# Reading a minibinder's interface with a thioredoxin family protein

The target is a thioredoxin family protein from Lentisphaerota, possibly a single domain of it, and the binder is a 92-residue minibinder. All structures and binding outcomes here come from computation, and none has been measured.

Target sequence: MFKKRSSLLLVALLLLGLASSYAQEANNAIPRSGSTTPEGWYDDYDVAMKAAETQNRNVYALFTGSDWCGWCIKLKAEVLEKKEFKDYAKDKLILLYIDLPRKVQLSDEMQAKNRALLQKYGVSGFPTTLLLDAKGKELQKINSFADNLYDQLDKAIK

Starting design: MSEEELERRMAELVRELRRRHPGVEVGPPGQALQSLRFFVEDWEELVEERGGEPLTEEEAEELFESWFGVPPSEDREIYERVMRLRDELARQ

The predicted pose of the binder on its target:
Amino acid sequence: MFKKRSSLLLVALLLLGLASSYAQEANNAIPRSGSTTPEGWYDDYDVAMKAAETQNRNVYALFTGSDWCGWCIKLKAEVLEKKEFKDYAKDKLILLYIDLPRKVQLSDEMQAKNRALLQKYGVSGFPTTLLLDAKGKELQKINSFADNLYDQLDKAIK
Amino acid sequence: MSEEELERRMAELVRELRRRHPGVEVGPPGQALQSLRFFVEDWEELVEERGGEPLTEEEAEELFESWFGVPPSEDREIYERVMRLRDELARQ
């Protein structure tokens, strides 16, 4: 009904350049505006919270400095990119990537949103990994370098 | 300097850093000496990649913030103490 009409409008609007909002929504898993968001991560807070609500999952939120923070780069390489973490997250978590790069330029909107999230959660150091509920309530700060990471997550997940 | 003495001095430095800058993450708990080791390793790798050219002051300060979470402009004393320990570790 309206979805069919919206799909037909998307085709027509591509000729007029009006499909960018739909393309942006469809590209949420793709890096935007100079950010290199890893595959399988959300980089929009509201989209991540909606996905968490829909899938009935908690959110693993990473505050990171992707192009300057040594410990952030190490966390990504030694934990987040490992198969064990990816398999765990696939079944149990929504992954939210909150990047504050210094060499890559984010869009003004993304930069402002990410800085506001730092203030909202009282984050002043990187990396910080938080477990949130689908309403954005902080459940626990996670020590993601710990040998018992998955024990921590299992105990913290609602 | 012995590794035990270096570890003691880094532990003191990290305690001071956290006291002055509450909420700053200096890597996982108990990894203060490892932050210094990685700082030295990254420093030496960058110099090697540049054919032995020393880092600029800006590059050194960026690398410090990368591992210690605080820009040198916010704590020059801590930065200088780390730089002295870096120099001592590099001579070993």

The design meets the target with two helices and the loop after its first helix. From that loop, Gly23 makes a backbone hydrogen bond to target Ser124, Glu25 forms a salt bridge with target Lys141, and Pro28 and Gln31 rest against target Trp71. Binder helix 2 brings Gln34, Ser35 and Phe38 to the same tryptophan. In helix 3, Glu65 pairs with target Arg102, while Ser66 and Trp67 sit against target Gly70.

Each trial applies one or two swaps to the reference, meaning the best design so far.

## Trial 1: Pro28Gly and Ser35Asn

With Pro28Gly and Ser35Asn, binding would probably be compromised. In the reference, Pro28 packs against target Trp71 and Phe145, and Ser35 hydrogen-bonds to Trp71. The variant has no reliably predicted placement. Glycine removes a ring and loosens the loop, while asparagine changes the reach of the polar group, so either could be responsible.

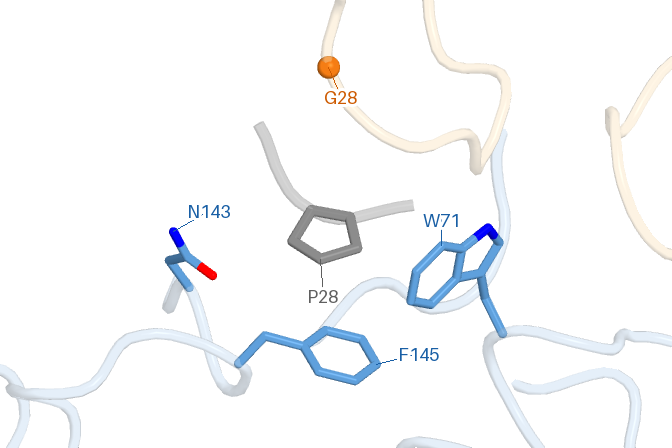
Pro28Gly laid onto the earlier pose near target Trp71, Asn143 and Phe145, with the old side chain gray, the new one orange and target residues blue. In every panel, a dashed line is a polar contact in that particular model; the text goes by what most predictions agree on, which may be fewer bonds.

## Trial 2: Ser35Tyr and Ser66Ile

In silico, the affinity of the Ser35Tyr and Ser66Ile variant falls below that of the reference. Both serines are small hydrogen-bonding residues: Ser35 reaches target Trp71, and Ser66 reaches the backbone of target Trp68 and Gly70. Tyrosine needs far more room, and isoleucine has no hydroxyl. Either might explain why no dependable pose emerges.

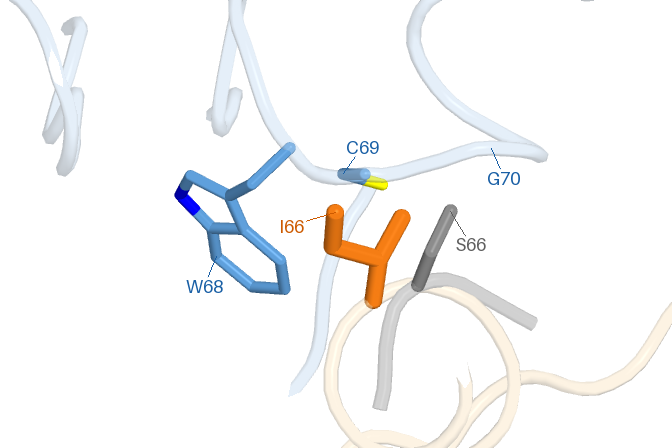
Ser66Ile laid onto the earlier pose, beside target Trp68, Cys69 and Gly70.

## Trial 3: Trp67Ile

Trp67Ile gives a predicted loss of affinity. The binder's tryptophan lies against target Gly70 and Trp71, and without it the docking becomes uncertain. Glycine leaves the target's backbone exposed, which suits a broad, flat ring. A shorter, branched isoleucine probably cannot cover the same surface.

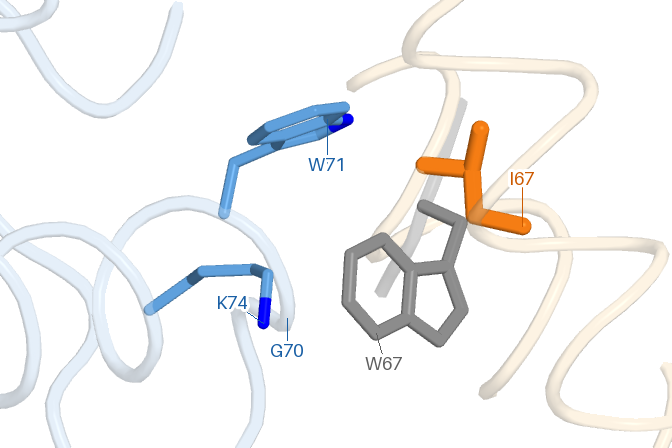
Trp67Ile laid onto the earlier pose, with target Gly70, Trp71 and Lys74.

## Trial 4: Ala11Leu and Phe38Tyr

The variant with Ala11Leu and Phe38Tyr probably binds the target better. Tyr38 packs on target Trp71 and Lys74 just as phenylalanine does, and position 11, in helix 1, makes no steady contact in either form. The contacts therefore don't explain the gain. Leucine might firm up the binder's fold, or the hydroxyl might suit the polar surroundings of a lysine. Both swaps enter the reference.

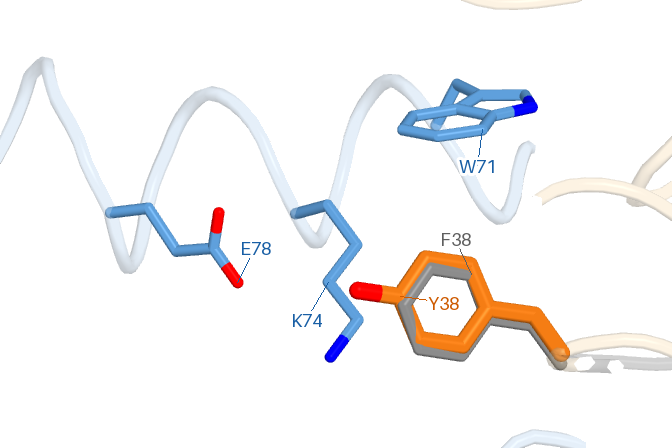
Phe38Tyr with target Trp71, Lys74 and Glu78.

## Trial 5: Glu25Arg and Gln31Asn

Glu25Arg with Gln31Asn is predicted to weaken binding sharply. In the reference, Glu25 touches target Gly125 and Phe126 and pairs with Lys141, while Gln31 leans on target Trp71. The variant cannot be placed with confidence. Arginine would bring a positive charge toward the lysine, and the shorter asparagine may fall short of the tryptophan, but this trial cannot separate those effects.

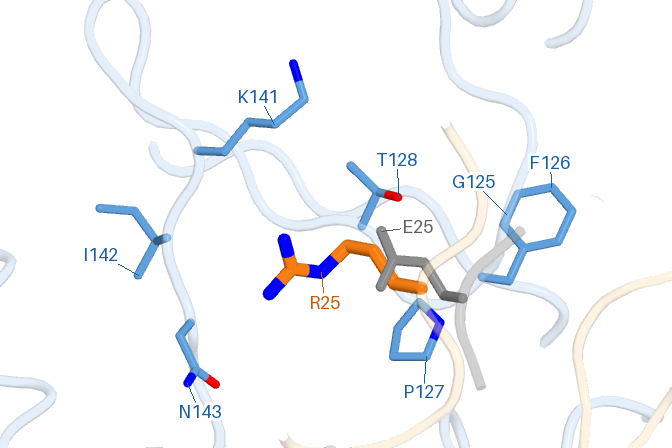
Glu25Arg among target residues including Gly125, Phe126, Lys141 and Asn143.

## Trial 6: Ser35Phe

Ser35Phe is computed to be a much worse binder than the reference. Phenylalanine cannot make the serine's hydrogen bond to target Trp71, and no convincing complex is found. This swap stands alone, so it implicates position 35 directly. With the earlier asparagine and tyrosine variants, it suggests a spot with little room for anything larger than serine.

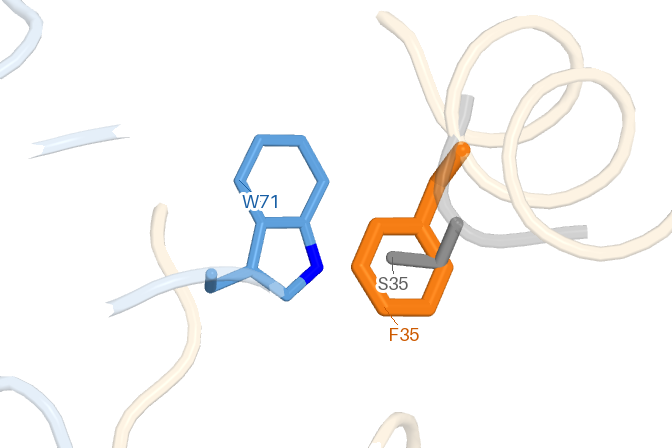
Ser35Phe laid onto the earlier pose, next to target Trp71.

## Trial 7: Ser66Phe and Trp67Tyr

If Ser66Phe and Trp67Tyr were made, binding would probably suffer badly. Phenylalanine gives up the hydroxyl that bonds to the backbone of target Trp68 and Gly70. Tyrosine offers a smaller ring where Trp67 now spans target Gly70, Trp71 and Lys74. The pose becomes unreliable, so keeping an aromatic at 67 is not enough, at least beside a bulky residue at 66.

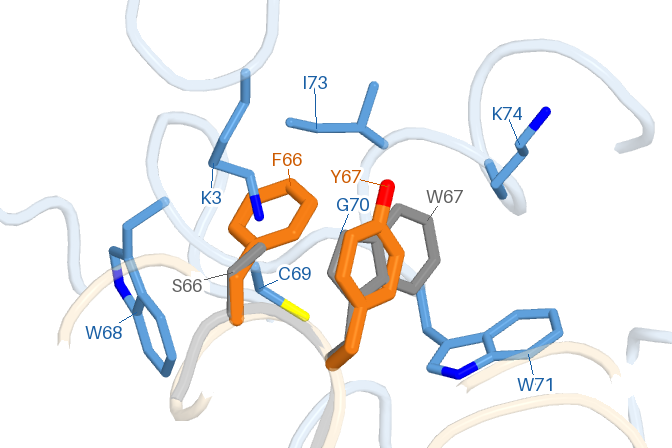
Ser66Phe and Trp67Tyr laid onto the earlier pose, with target residues including Trp68, Gly70, Trp71 and Lys74.

## Trial 8: Gly27Tyr and Ser35Asn

Modelled affinity drops far below the reference with Gly27Tyr and Ser35Asn. Gly27 only grazes target Trp71, but glycine permits loop shapes that tyrosine may not. Asparagine again replaces the serine that bonds to that tryptophan. The variant finds no trustworthy pose, and since Ser35Asn also appears in the weaker variant of trial 1, Tyr27 cannot be singled out.

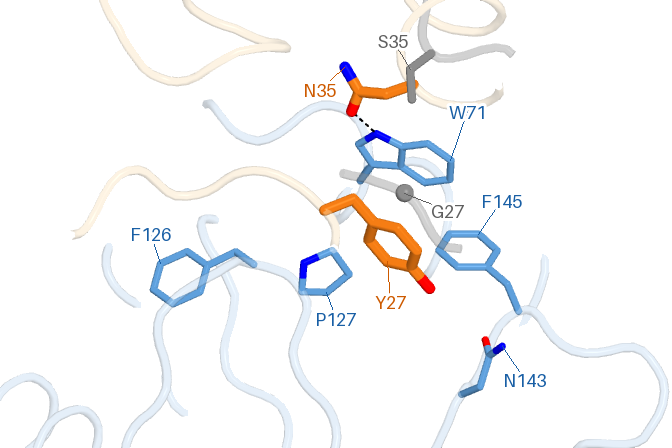
Gly27Tyr and Ser35Asn with target Trp71, Phe126, Pro127, Asn143 and Phe145.

## Trial 9: Glu45Pro

For Glu45Pro, the prediction is a large loss of affinity. Glu45 has no steady contact with the target, yet the variant's placement is uncertain. Proline lacks the backbone NH that a helix uses for hydrogen bonding, so it plausibly distorts helix 2, which carries Gln34, Ser35 and Tyr38.

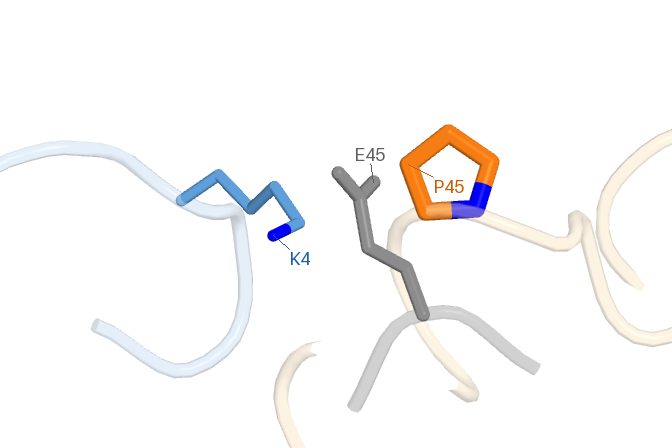
Glu45Pro laid onto the earlier pose, with target Lys4.

## Trial 10: Glu62Phe and Glu65Ile

The Glu62Phe and Glu65Ile variant probably binds far worse. Glu62 makes no lasting target contact, whereas Glu65 forms a salt bridge with target Arg102 that isoleucine cannot make. No clear binding arrangement remains. The missing charge pair is a reasonable suspect, though two new hydrophobic side chains could also disturb helix 3.

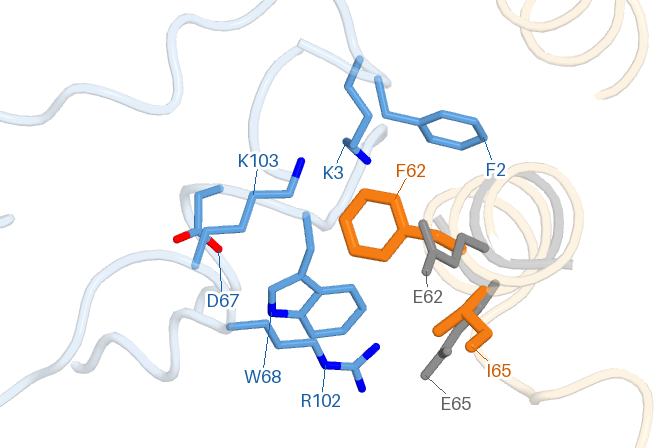
Glu62Phe and Glu65Ile laid onto the earlier pose, with target residues including Trp68, Arg102 and Lys103.

## Trial 11: Leu63Phe

Leu63Phe is expected to weaken binding greatly. Leu63 does not steadily touch the target, so no lost contact accounts for the poorly defined complex. Perhaps the larger ring upsets the packing of helix 3, displacing Ser66 and Trp67 a turn further along.

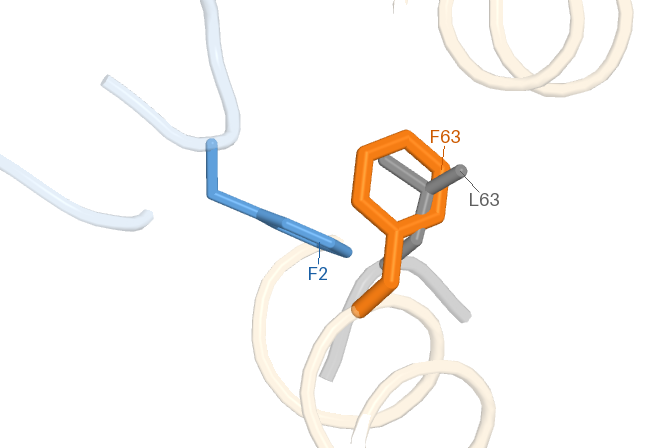
Leu63Phe laid onto the earlier pose, with target Phe2.

## Trial 12: Pro28Tyr

Pro28Tyr is computed to be a better binder than the reference. Where proline packs on target Trp71 and Phe145, tyrosine keeps Phe145 and both packs against and hydrogen-bonds to target Asn143. A ring with a polar tip seems well matched to that mixed surface.

The pose also shifts. Binder His21 takes over from Gly23 in bonding to target Ser124, Pro22 settles against target Lys141, and Val24 meets target Gly125. Glu25 loses both Gly125 and its salt bridge with Lys141. The gain may come from this whole rearrangement, and the variant becomes the reference.

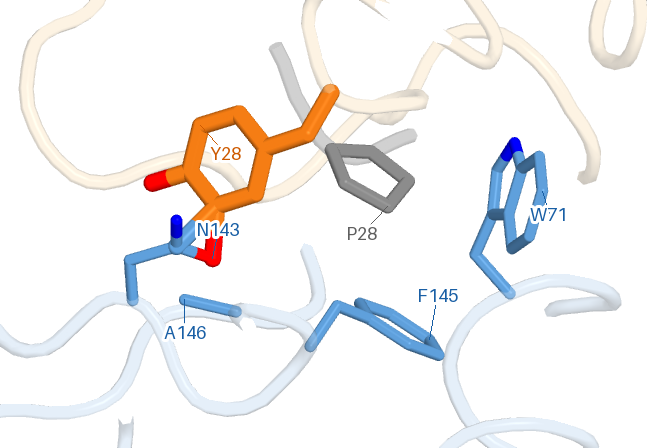
Pro28Tyr with target Trp71, Asn143, Phe145 and Ala146.

## Trial 13: Tyr28Pro and Arg86Tyr

With Tyr28Pro and Arg86Tyr, binding would probably be much improved. The restored proline gives up target Asn143 and again packs on Trp71 and Phe145. Glu25 stops packing on target Pro127, but the new contacts of His21, Pro22 and Val24 persist. Position 86, in helix 4, has no steady target contact before or after.

This sequence differs from the trial 4 design only by Arg86Tyr, which points to Tyr86 as the source of its predicted advantage over that design. The effect is presumably indirect, perhaps through the binder's own packing. This variant is carried forward.

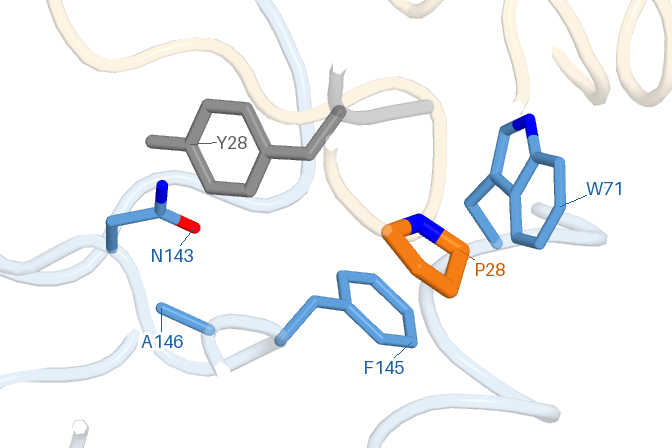
Tyr28Pro with target Trp71, Asn143, Phe145 and Ala146.

## Trial 14: Pro22Ala and Glu25Val

In silico, the Pro22Ala and Glu25Val variant is on par with the reference. Pro22 packs on target Lys141, while alanine merely brushes target Ser124. Glu25 packs on target Asn143 and Phe145 and bonds to the backbone of Pro127, Ser144 and Phe145. Valine instead lies against target Trp68, Cys69 and Trp71.

As the pose shifts, binder Arg18 replaces His21 at target Ser124, Val24 bonds to that serine's backbone, and Gly23 reaches target Arg102. Val24 leaves target Gly125, and Val26 leaves Trp71. The new contacts appear to offset the lost ones, and the reference stays.

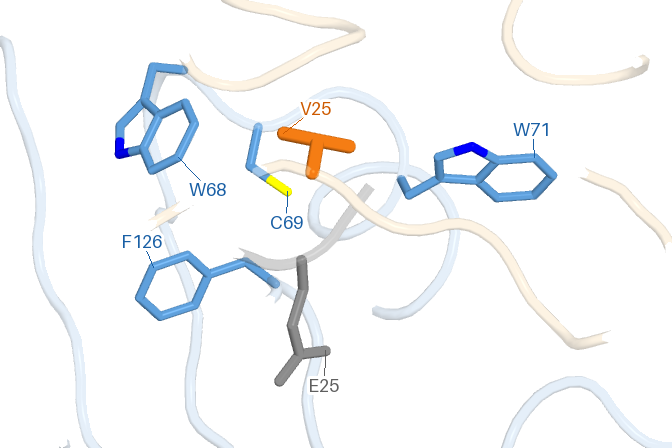
Glu25Val with the old binder laid onto the new pose, near target Trp68, Cys69, Trp71 and Phe126.

## Trial 15: Pro28Glu and Glu74Pro

Pro28Glu with Glu74Pro brings a steep predicted loss of affinity. Glu28 forms a salt bridge with target Lys141 but abandons Trp71 and Phe145. The binder's loop position 74 loses its faint touch on target Ser124. The pose moves, bringing Val24 to target Trp68 and Phe126 and Glu25 to the Ser124 backbone, while the earlier contacts of His21, Pro22 and Val24 disappear. A charge pair may be poor compensation for packing on aromatics, though Pro74 could also reshape its own loop.

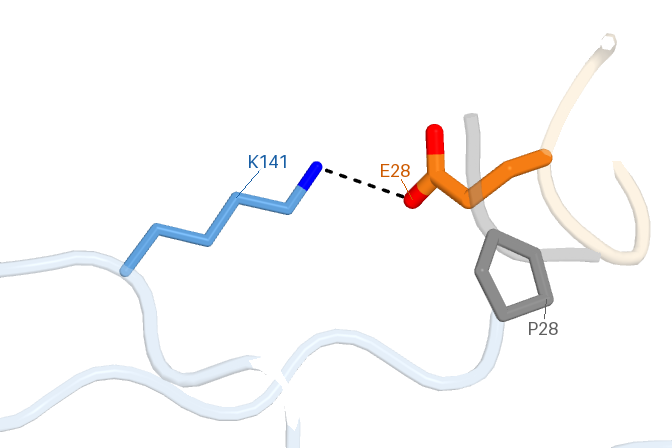
Pro28Glu with the old binder laid onto the new pose, beside target Lys141.

## The final design

The best design overall comes from trial 13 and carries Ala11Leu, Phe38Tyr and Arg86Tyr. It is predicted to bind far better than the start, with a confidently modelled interface.

Final sequence: MSEEELERRMLELVRELRRRHPGVEVGPPGQALQSLRYFVEDWEELVEERGGEPLTEEEAEELFESWFGVPPSEDREIYERVMRLYDELARQ

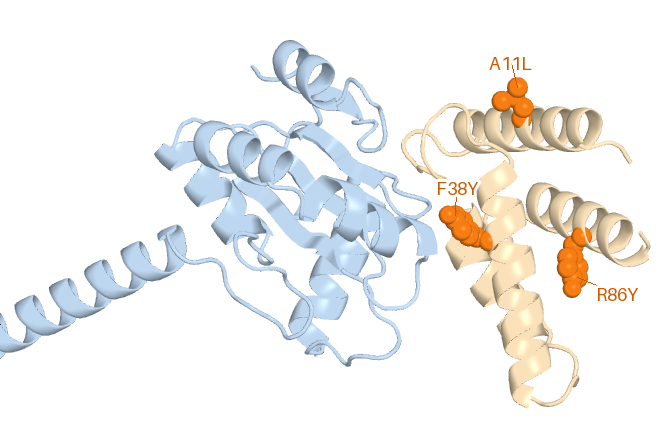
The final complex, with the target pale blue, the binder pale orange and the side chains that differ from the start as orange spheres.

## What this target wants

The predictions favor a binder that surrounds target Trp71, here using Val26, Pro28, Gln34, Ser35, Tyr38 and Trp67. They support a small hydrogen-bonding serine at 35 and a broad tryptophan at 67, with an aromatic at 38 to span target Trp71 and Lys74. Ser66, bonded to the target's backbone, and Glu65, paired with target Arg102, also look worth keeping, although each is changed only alongside another swap.

The binder's first loop has more freedom. Proline and tyrosine at 28 both supply a ring to pack on target Phe145, and a salt bridge to target Lys141 appears dispensable. Away from the interface, the models favor Tyr86, and Leu11 in combination with Tyr38. They argue against bulk at 35 and probably 66, a smaller side chain at 67, phenylalanine at 63 and proline at 45 in helix 2.